Engineer: The target is an HD domain-containing protein from Brucella.

Target sequence: MIDVMAMAFAIGAHAAIDQRRKYTGDPYIVHPRAVVKILRDHGINDPHVIGAAWLHDVVEDTQVTIEQIETTIGPRIGHMVSELTNVPLEFGNRRARLWENLRRSGFASPDSQNIKLADLIDNTRSIVQYDPKFAPKYLEEKADTIDVLTRAKPLLIETARKTLQAGWDQLKNKS

Starting minibinder: DDEEELLLMALEFVKFFAEPLAKKGNKKRLYRFKKDLLEEVKDSGDEDADDLDKEFSELFKDFLKR

The two are predicted to dock like this:
Amino acid sequence: MIDVMAMAFAIGAHAAIDQRRKYTGDPYIVHPRAVVKILRDHGINDPHVIGAAWLHDVVEDTQVTIEQIETTIGPRIGHMVSELTNVPLEFGNRRARLWENLRRSGFASPDSQNIKLADLIDNTRSIVQYDPKFAPKYLEEKADTIDVLTRAKPLLIETARKTLQAGWDQLKNKS
Amino acid sequence: DDEEELLLMALEFVKFFAEPLAKKGNKKRLYRFKKDLLEEVKDSGDEDADDLDKEFSELFKDFLKR
């Protein structure tokens, strides 16, 4: 039930601002849905982890705060979402934020690292397909990200590495 | 009892996001929200999925009349 509550909250938050996927124009919820499917395909079915996966972009992309999630959904899901939310623009320039977010990812809980890998897998497919000019930089950065996610489930790490390799292969064939 | 409280909280979440859309007359976003939410409830396999479907459908029916 906690996962269904989190899902309802996430769908509502993204719908309220009519958020769309950047490259396809699809409703944004297709992304957290895909992330949840990837987690379940890898044997990750804990309702709190699934709930956090539904919510993982809500703070980043909407006016919802970590405190609202902690108060209304619960502290465990709120903590995972906080680990998945990038530092604010006020933290520093783009380079400083990139390094701090990488460092934070490496210290994140195993559950949050699993969500981050599933997120990476879904995003990689979209970026390679729709933004091939940016894709090489993205793939390099995400290789570094996978390298710090040492607490995550090994099968999910393997899928993420294969997804990056498939991305490189696809870029090679397009040229 | 805990399940009843969670149901009520889920209804409050739906109201929280749907009510501003209804006040603005944004039926397209309301219908999208309803469609996406009910689809995921049905796919959840949750033991309360039928009750959630019923309660959420009634809630959207009211907002979509406005």

Analyst: Every structure and binding outcome here is predicted by computer rather than measured.

Engineer: What does p.Asp43Glu do, in the binder's second helix?

Analyst: The variant comes out level with the starting design in the prediction. Neither aspartate nor the longer glutamate keeps a steady contact with the target, so the starting design remains the current lead.

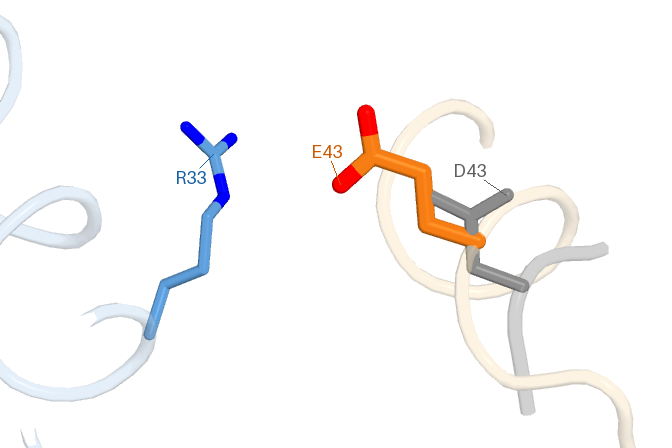
The binder's p.Asp43Glu near target Arg33, with the old side chain gray, the new one orange and target residues blue. Only one of the repeated predictions is pictured each time, with dashes for its possible hydrogen bonds; the text follows the consensus of the predictions, so the two can differ.

Engineer: And p.Leu52Gln, in the third helix?

Analyst: It falls far behind in the prediction. The leucine rests against target Met1, whereas the glutamine variant has no reliable placement on the target. A polar amide may spoil that greasy contact or the binder's own packing.

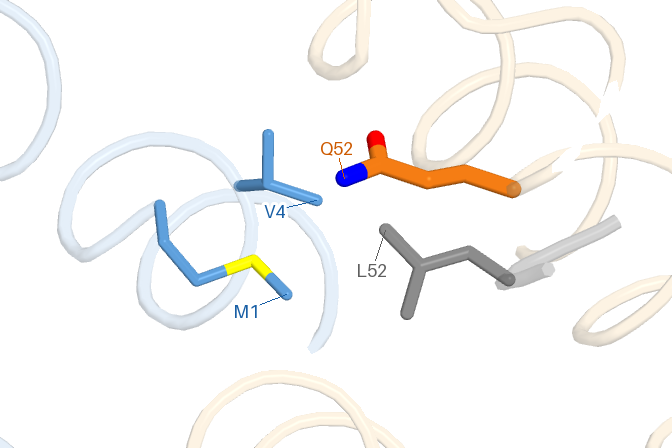
The p.Leu52Gln variant overlaid on the earlier design's pose, with target Met1 and Val4.

Engineer: How about p.Leu6Arg, in the first helix?

Analyst: The prediction has it about even, so the current lead stands. Arginine lies against target Met1 and Met5 just as leucine does, perhaps using its hydrocarbon stem.

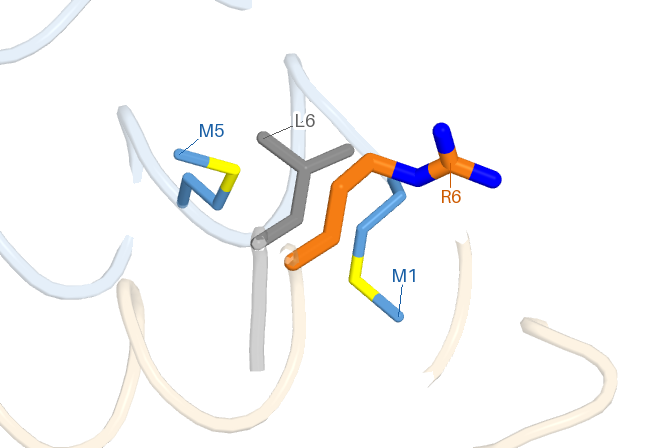
The binder's p.Leu6Arg beside target Met1 and Met5.

Engineer: What about p.Glu39Asp, in the second helix?

Analyst: Neither ahead nor behind in the prediction, and it is not kept. Glutamate only grazes target Arg33, and the shorter aspartate makes no lasting contact, so there seems little to lose.

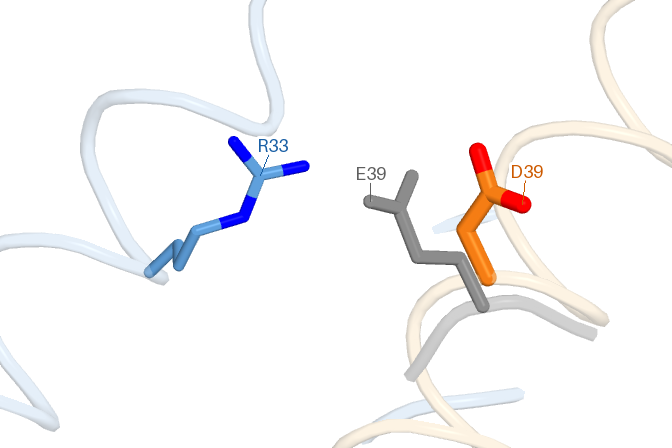
The binder's p.Glu39Asp near target Arg33.

Engineer: Take p.Phe17Ser with p.Phe33Trp, in the first and second helices.

Analyst: That pair comes out far behind in the prediction. In the current lead, binder Phe17 covers target Phe9, Gly12 and Ala13, while binder Phe33 covers target Ile11, Gly12 and Ala15. The variant cannot be placed with confidence. Glycine and alanine leave room for a ring to lie close to the target helix. Serine may underfill that space and tryptophan may crowd it, but their effects cannot be separated.

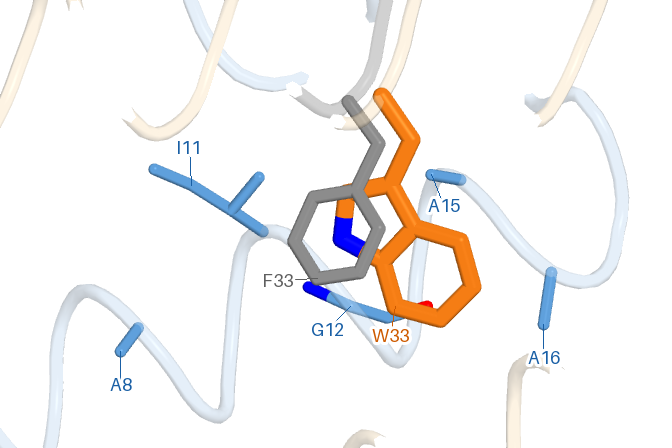
The binder's p.Phe33Trp with target Ala8, Ile11, Gly12, Ala15 and Ala16.

Engineer: What happens with p.Phe17Asn alone?

Analyst: It comes out behind in the prediction. Asparagine still touches target Gly12 and hydrogen-bonds to the backbone of target Phe9, but the ring's packing on target Phe9 and Ala13 is gone. Binder Phe16 moves against that Phe9, and binder Leu6 loses target Met5. Apparently the hydrogen bond does not repay the lost nonpolar surface.

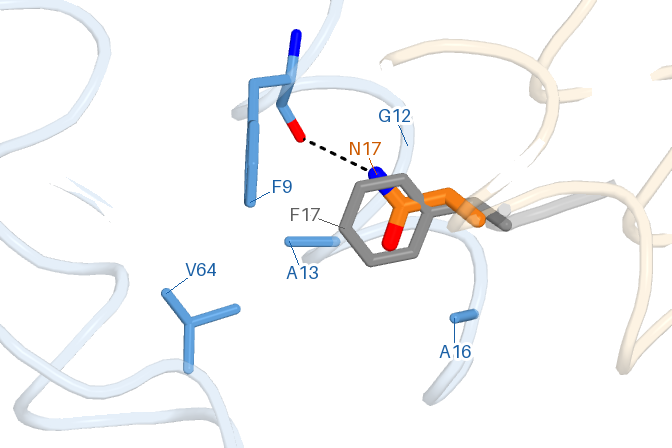
The binder's p.Phe17Asn with target Phe9, Gly12, Ala13, Ala16 and Val64.

Engineer: How does p.Leu21Ile, in the first helix, fare with p.Arg32Glu, in the second?

Analyst: Together they come out ahead in the prediction and become the current lead. Leucine touches target Ala16, and isoleucine adds Ala15. Binder Arg32 rests on target Pro27 but sits close to the equally positive target Arg20. Glutamate forms a salt bridge with that arginine, though it also lies near the negative target Asp18. Turning repulsion into attraction is a plausible reason for the gain, but neither mutation is isolated.

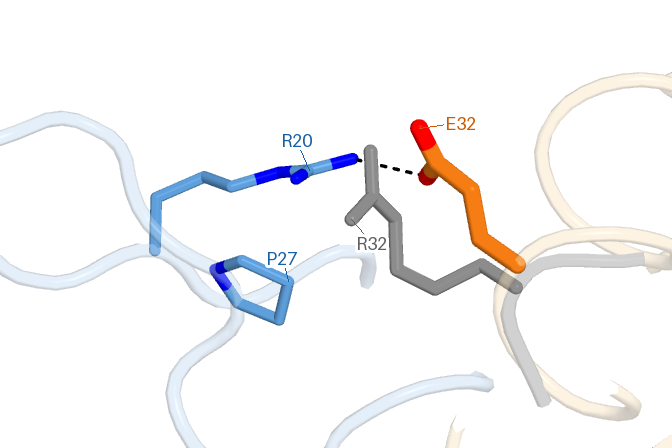
The binder's p.Arg32Glu with target Arg20 and Pro27.

Engineer: What of p.Asp36Ile, in the second helix?

Analyst: The prediction puts it ahead, so it joins the current lead. Aspartate lies against target Ile29, while isoleucine contacts target Ile11 and Pro27 as well. This patch is nonpolar, so a branched hydrocarbon probably suits it better than a charge that must give up water.

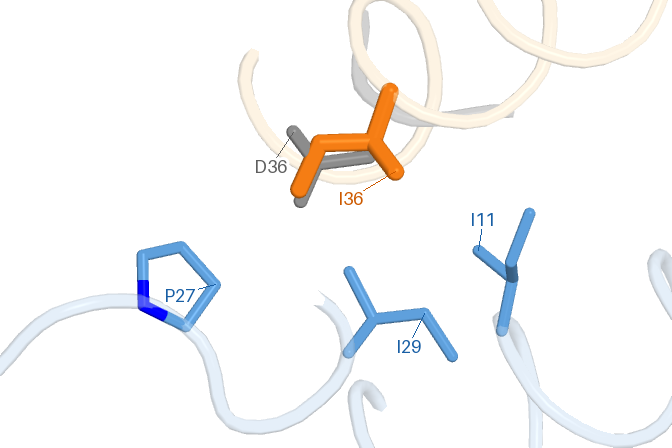
The binder's p.Asp36Ile with target Ile11, Pro27 and Ile29.

Engineer: Consider p.Val14Ala, in the first helix, with p.Ser44Ala, in the second.

Analyst: This variant lands far behind in the prediction. Binder Val14 merely brushes target Ala8, and binder Ser44 does the same to target Val4, yet with both alanines no dependable binding arrangement emerges. Such faint contacts do not explain the drop.

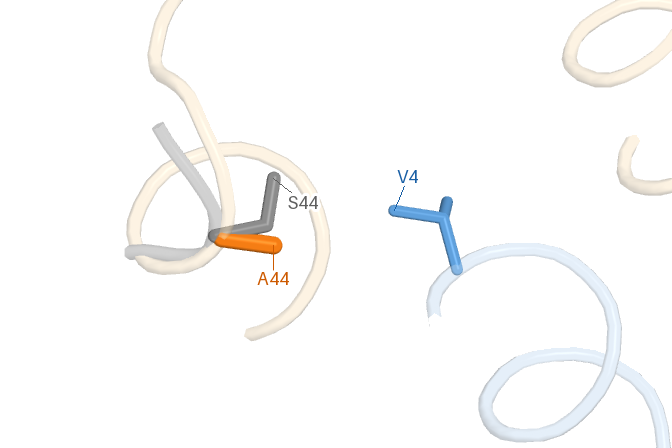
The binder's p.Ser44Ala near target Val4.

Engineer: And p.Phe17Ser with p.Pro20Leu, both in the first helix?

Analyst: They come out behind in the prediction. Binder Phe17 now spans target Phe9, Gly12, Ala13, Ala16 and Val64, whereas serine keeps only Gly12, with a hydrogen bond to its backbone. Leucine skims target Ala16, where proline has no steady contact. Binder Phe13 also shifts from target Met5, Thr72 and Ile73 toward Gly12 and Ala13. Losing the ring fits the asparagine result, though the leucine could contribute.

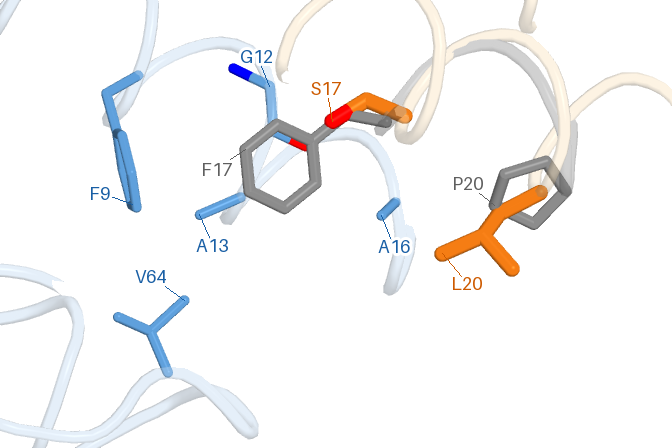
The binder's p.Phe17Ser and p.Pro20Leu with target Phe9, Gly12, Ala13, Ala16 and Val64.

Engineer: What do p.Arg29Glu and p.Phe33Met do, in the second helix?

Analyst: In the prediction they trail far behind. Binder Arg29 hydrogen-bonds to the backbone of target Ala15 and forms a salt bridge with target Asp18. Glutamate loses both and puts negative charge beside that aspartate. Methionine keeps target Ala15 but gives up the ring's contacts with Ile11 and Gly12. Either loss could matter.

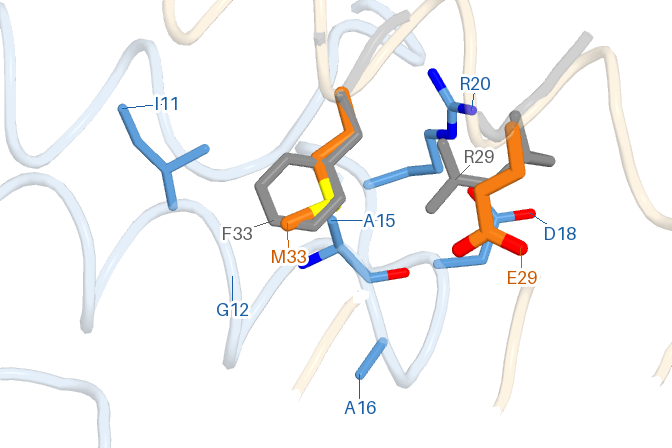
The binder's p.Arg29Glu and p.Phe33Met with target Ile11, Gly12, Ala15, Ala16, Asp18 and Arg20.

Engineer: How about p.Leu6Asn together with p.Asp43Glu?

Analyst: The pair comes out ahead in the prediction, and both enter the current lead. Asparagine touches target Met1 and Met5 as leucine does, and position 43 still has no steady partner. Elsewhere, binder Phe13 gains target Ala8 and binder Asp48 gains target Met1, while binder Glu40 packs less against target Arg33. The mutated residues' own contacts do not explain the gain. Since p.Asp43Glu alone is neutral in the starting design, the asparagine may matter more, but that is unproven.

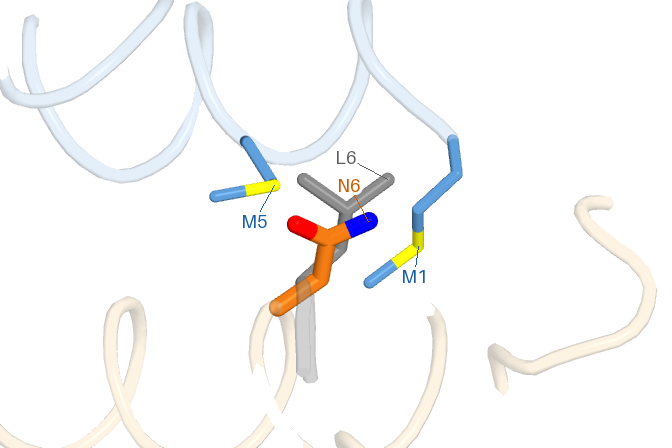
The binder's p.Leu6Asn beside target Met1 and Met5.

Engineer: What about p.Ile21Leu with p.Asp46Glu, in the loop after the second helix?

Analyst: The prediction leaves them far behind. Isoleucine sits against target Ala16, which leucine hardly reaches. Binder Asp46 touches target Met1 and Val4 and hydrogen-bonds to the Met1 backbone. Glutamate keeps Val4, loses Met1 and remains near the like-charged target Asp3. Both swaps preserve chemistry, so shape and length probably matter at one or both sites.

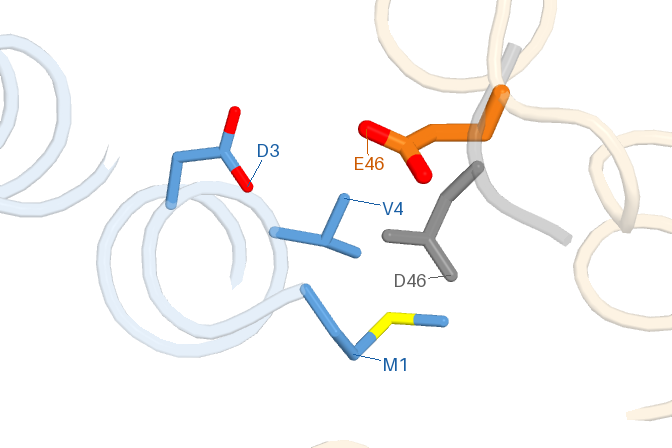
The binder's p.Asp46Glu with target Met1, Asp3 and Val4.

Engineer: Take p.Met9Thr, in the first helix, with p.Glu40Ile, in the second.

Analyst: This one comes out behind in the prediction. Threonine keeps methionine's contact with target Met5 but not Thr72. Binder Glu40 touches target Met7 and Ile11 and forms a salt bridge with Arg33. Isoleucine trades that bridge for added packing on target Ile29, Arg33 and Trp54, while binder Glu43 takes over the pairing. However, binder Phe13 loses target Ala8, binder Phe17 loses target Val64, and binder Ile36 loses target Ile11. Those losses may outweigh the gains, and either mutation could be responsible.

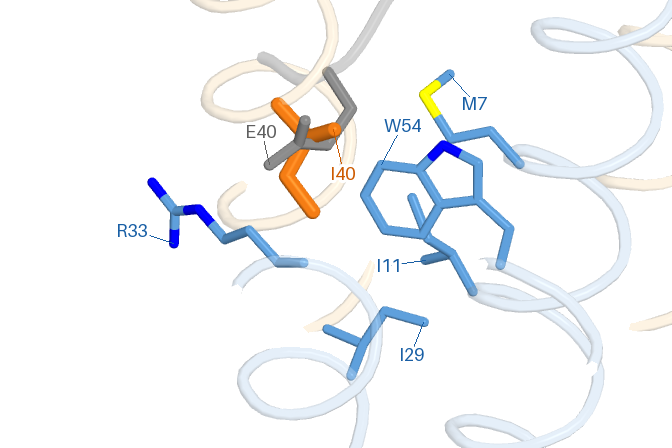
The binder's p.Glu40Ile with target Met7, Ile11, Ile29, Arg33 and Trp54.

Engineer: What does p.Phe13Tyr do, in the first helix?

Analyst: It draws level in the prediction and is not carried forward. Both rings lie on target Met5, Ala8 and Phe9. Tyrosine exchanges target Thr72 for Ile73 and hydrogen-bonds to the Met5 backbone, while binder Asp48 loses target Met1. The hydroxyl seems tolerated without a net benefit.

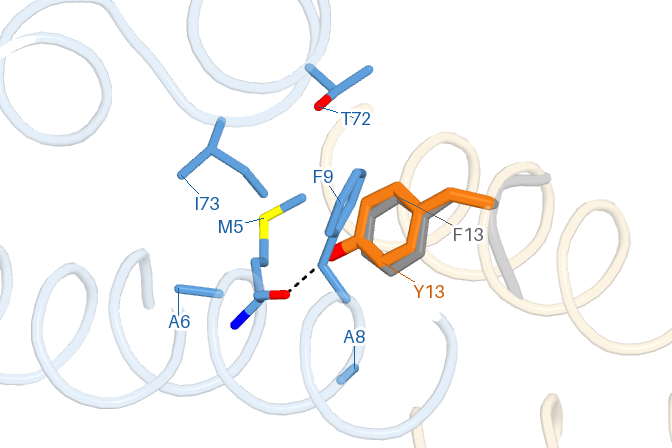
The binder's p.Phe13Tyr with target Met5, Ala6, Ala8, Phe9, Thr72 and Ile73.

Engineer: And p.Glu40Phe with p.Asp48Arg, in the loop before the third helix?

Analyst: They come out ahead in the prediction, making a new current lead. Phenylalanine keeps glutamate's contacts with target Met7 and Ile11 and adds packing on Ile29, Arg33 and Trp54. Its predecessor's salt bridge to target Arg33 passes to binder Glu39 and Glu43. Arg48 only grazes target Met1, where aspartate sits more closely, and binder Asp46 loses its hydrogen bond to that residue, though binder Glu3 now touches it. A ring may fill the site at 40 well, but isoleucine reaches the same partners in a variant that falls behind. With a different companion mutation in each, the ring cannot take sole credit.

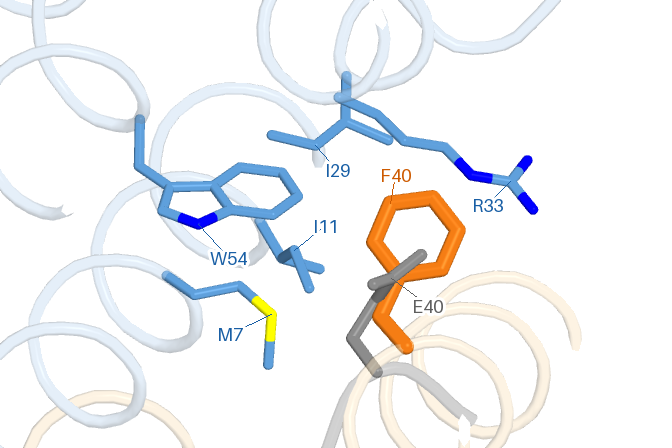
The binder's p.Glu40Phe with target Met7, Ile11, Ile29, Arg33 and Trp54.

Engineer: Which design is best overall?

Analyst: That last variant, which comes out far ahead of the start in the prediction and has a confidently modelled interface. It carries p.Leu6Asn, p.Leu21Ile, p.Arg32Glu, p.Asp36Ile, p.Glu40Phe, p.Asp43Glu and p.Asp48Arg.

Final sequence: DDEEENLLMALEFVKFFAEPIAKKGNKKRLYEFKKILLEFVKESGDERADDLDKEFSELFKDFLKR

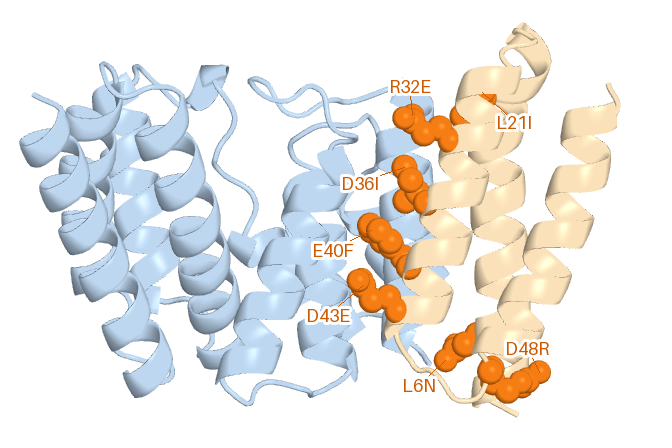
The final complex, with the target pale blue, the binder pale orange and side chains that differ from the start as orange spheres.

Engineer: So what does this target want from a binder?

Analyst: The predictions favor broad nonpolar cover along the target's first helix. That means aromatic rings at binder positions 13, 17 and 33, with phenylalanine or tyrosine serving at 13. They also favor isoleucine at binder 36, facing target Ile11 and Pro27, and leucine at binder 52, against target Met1. Binder Ile21 and Phe40 extend the cover, though both arrive with other mutations.

Around the edge, the favored designs match charges: binder Arg29 near target Asp18, binder Glu32 opposite target Arg20, and binder Glu39 and Glu43 beside target Arg33. Binder position 6 accepts varied chemistry.

The predictions argue against small polar residues at binder 17, even when they add a hydrogen bond, and against glutamine at 52. On evidence from paired mutations only, they also discourage replacing binder Phe33, reversing the charge at 29, lengthening Asp46, shortening Met9, or putting alanine at both 14 and 44.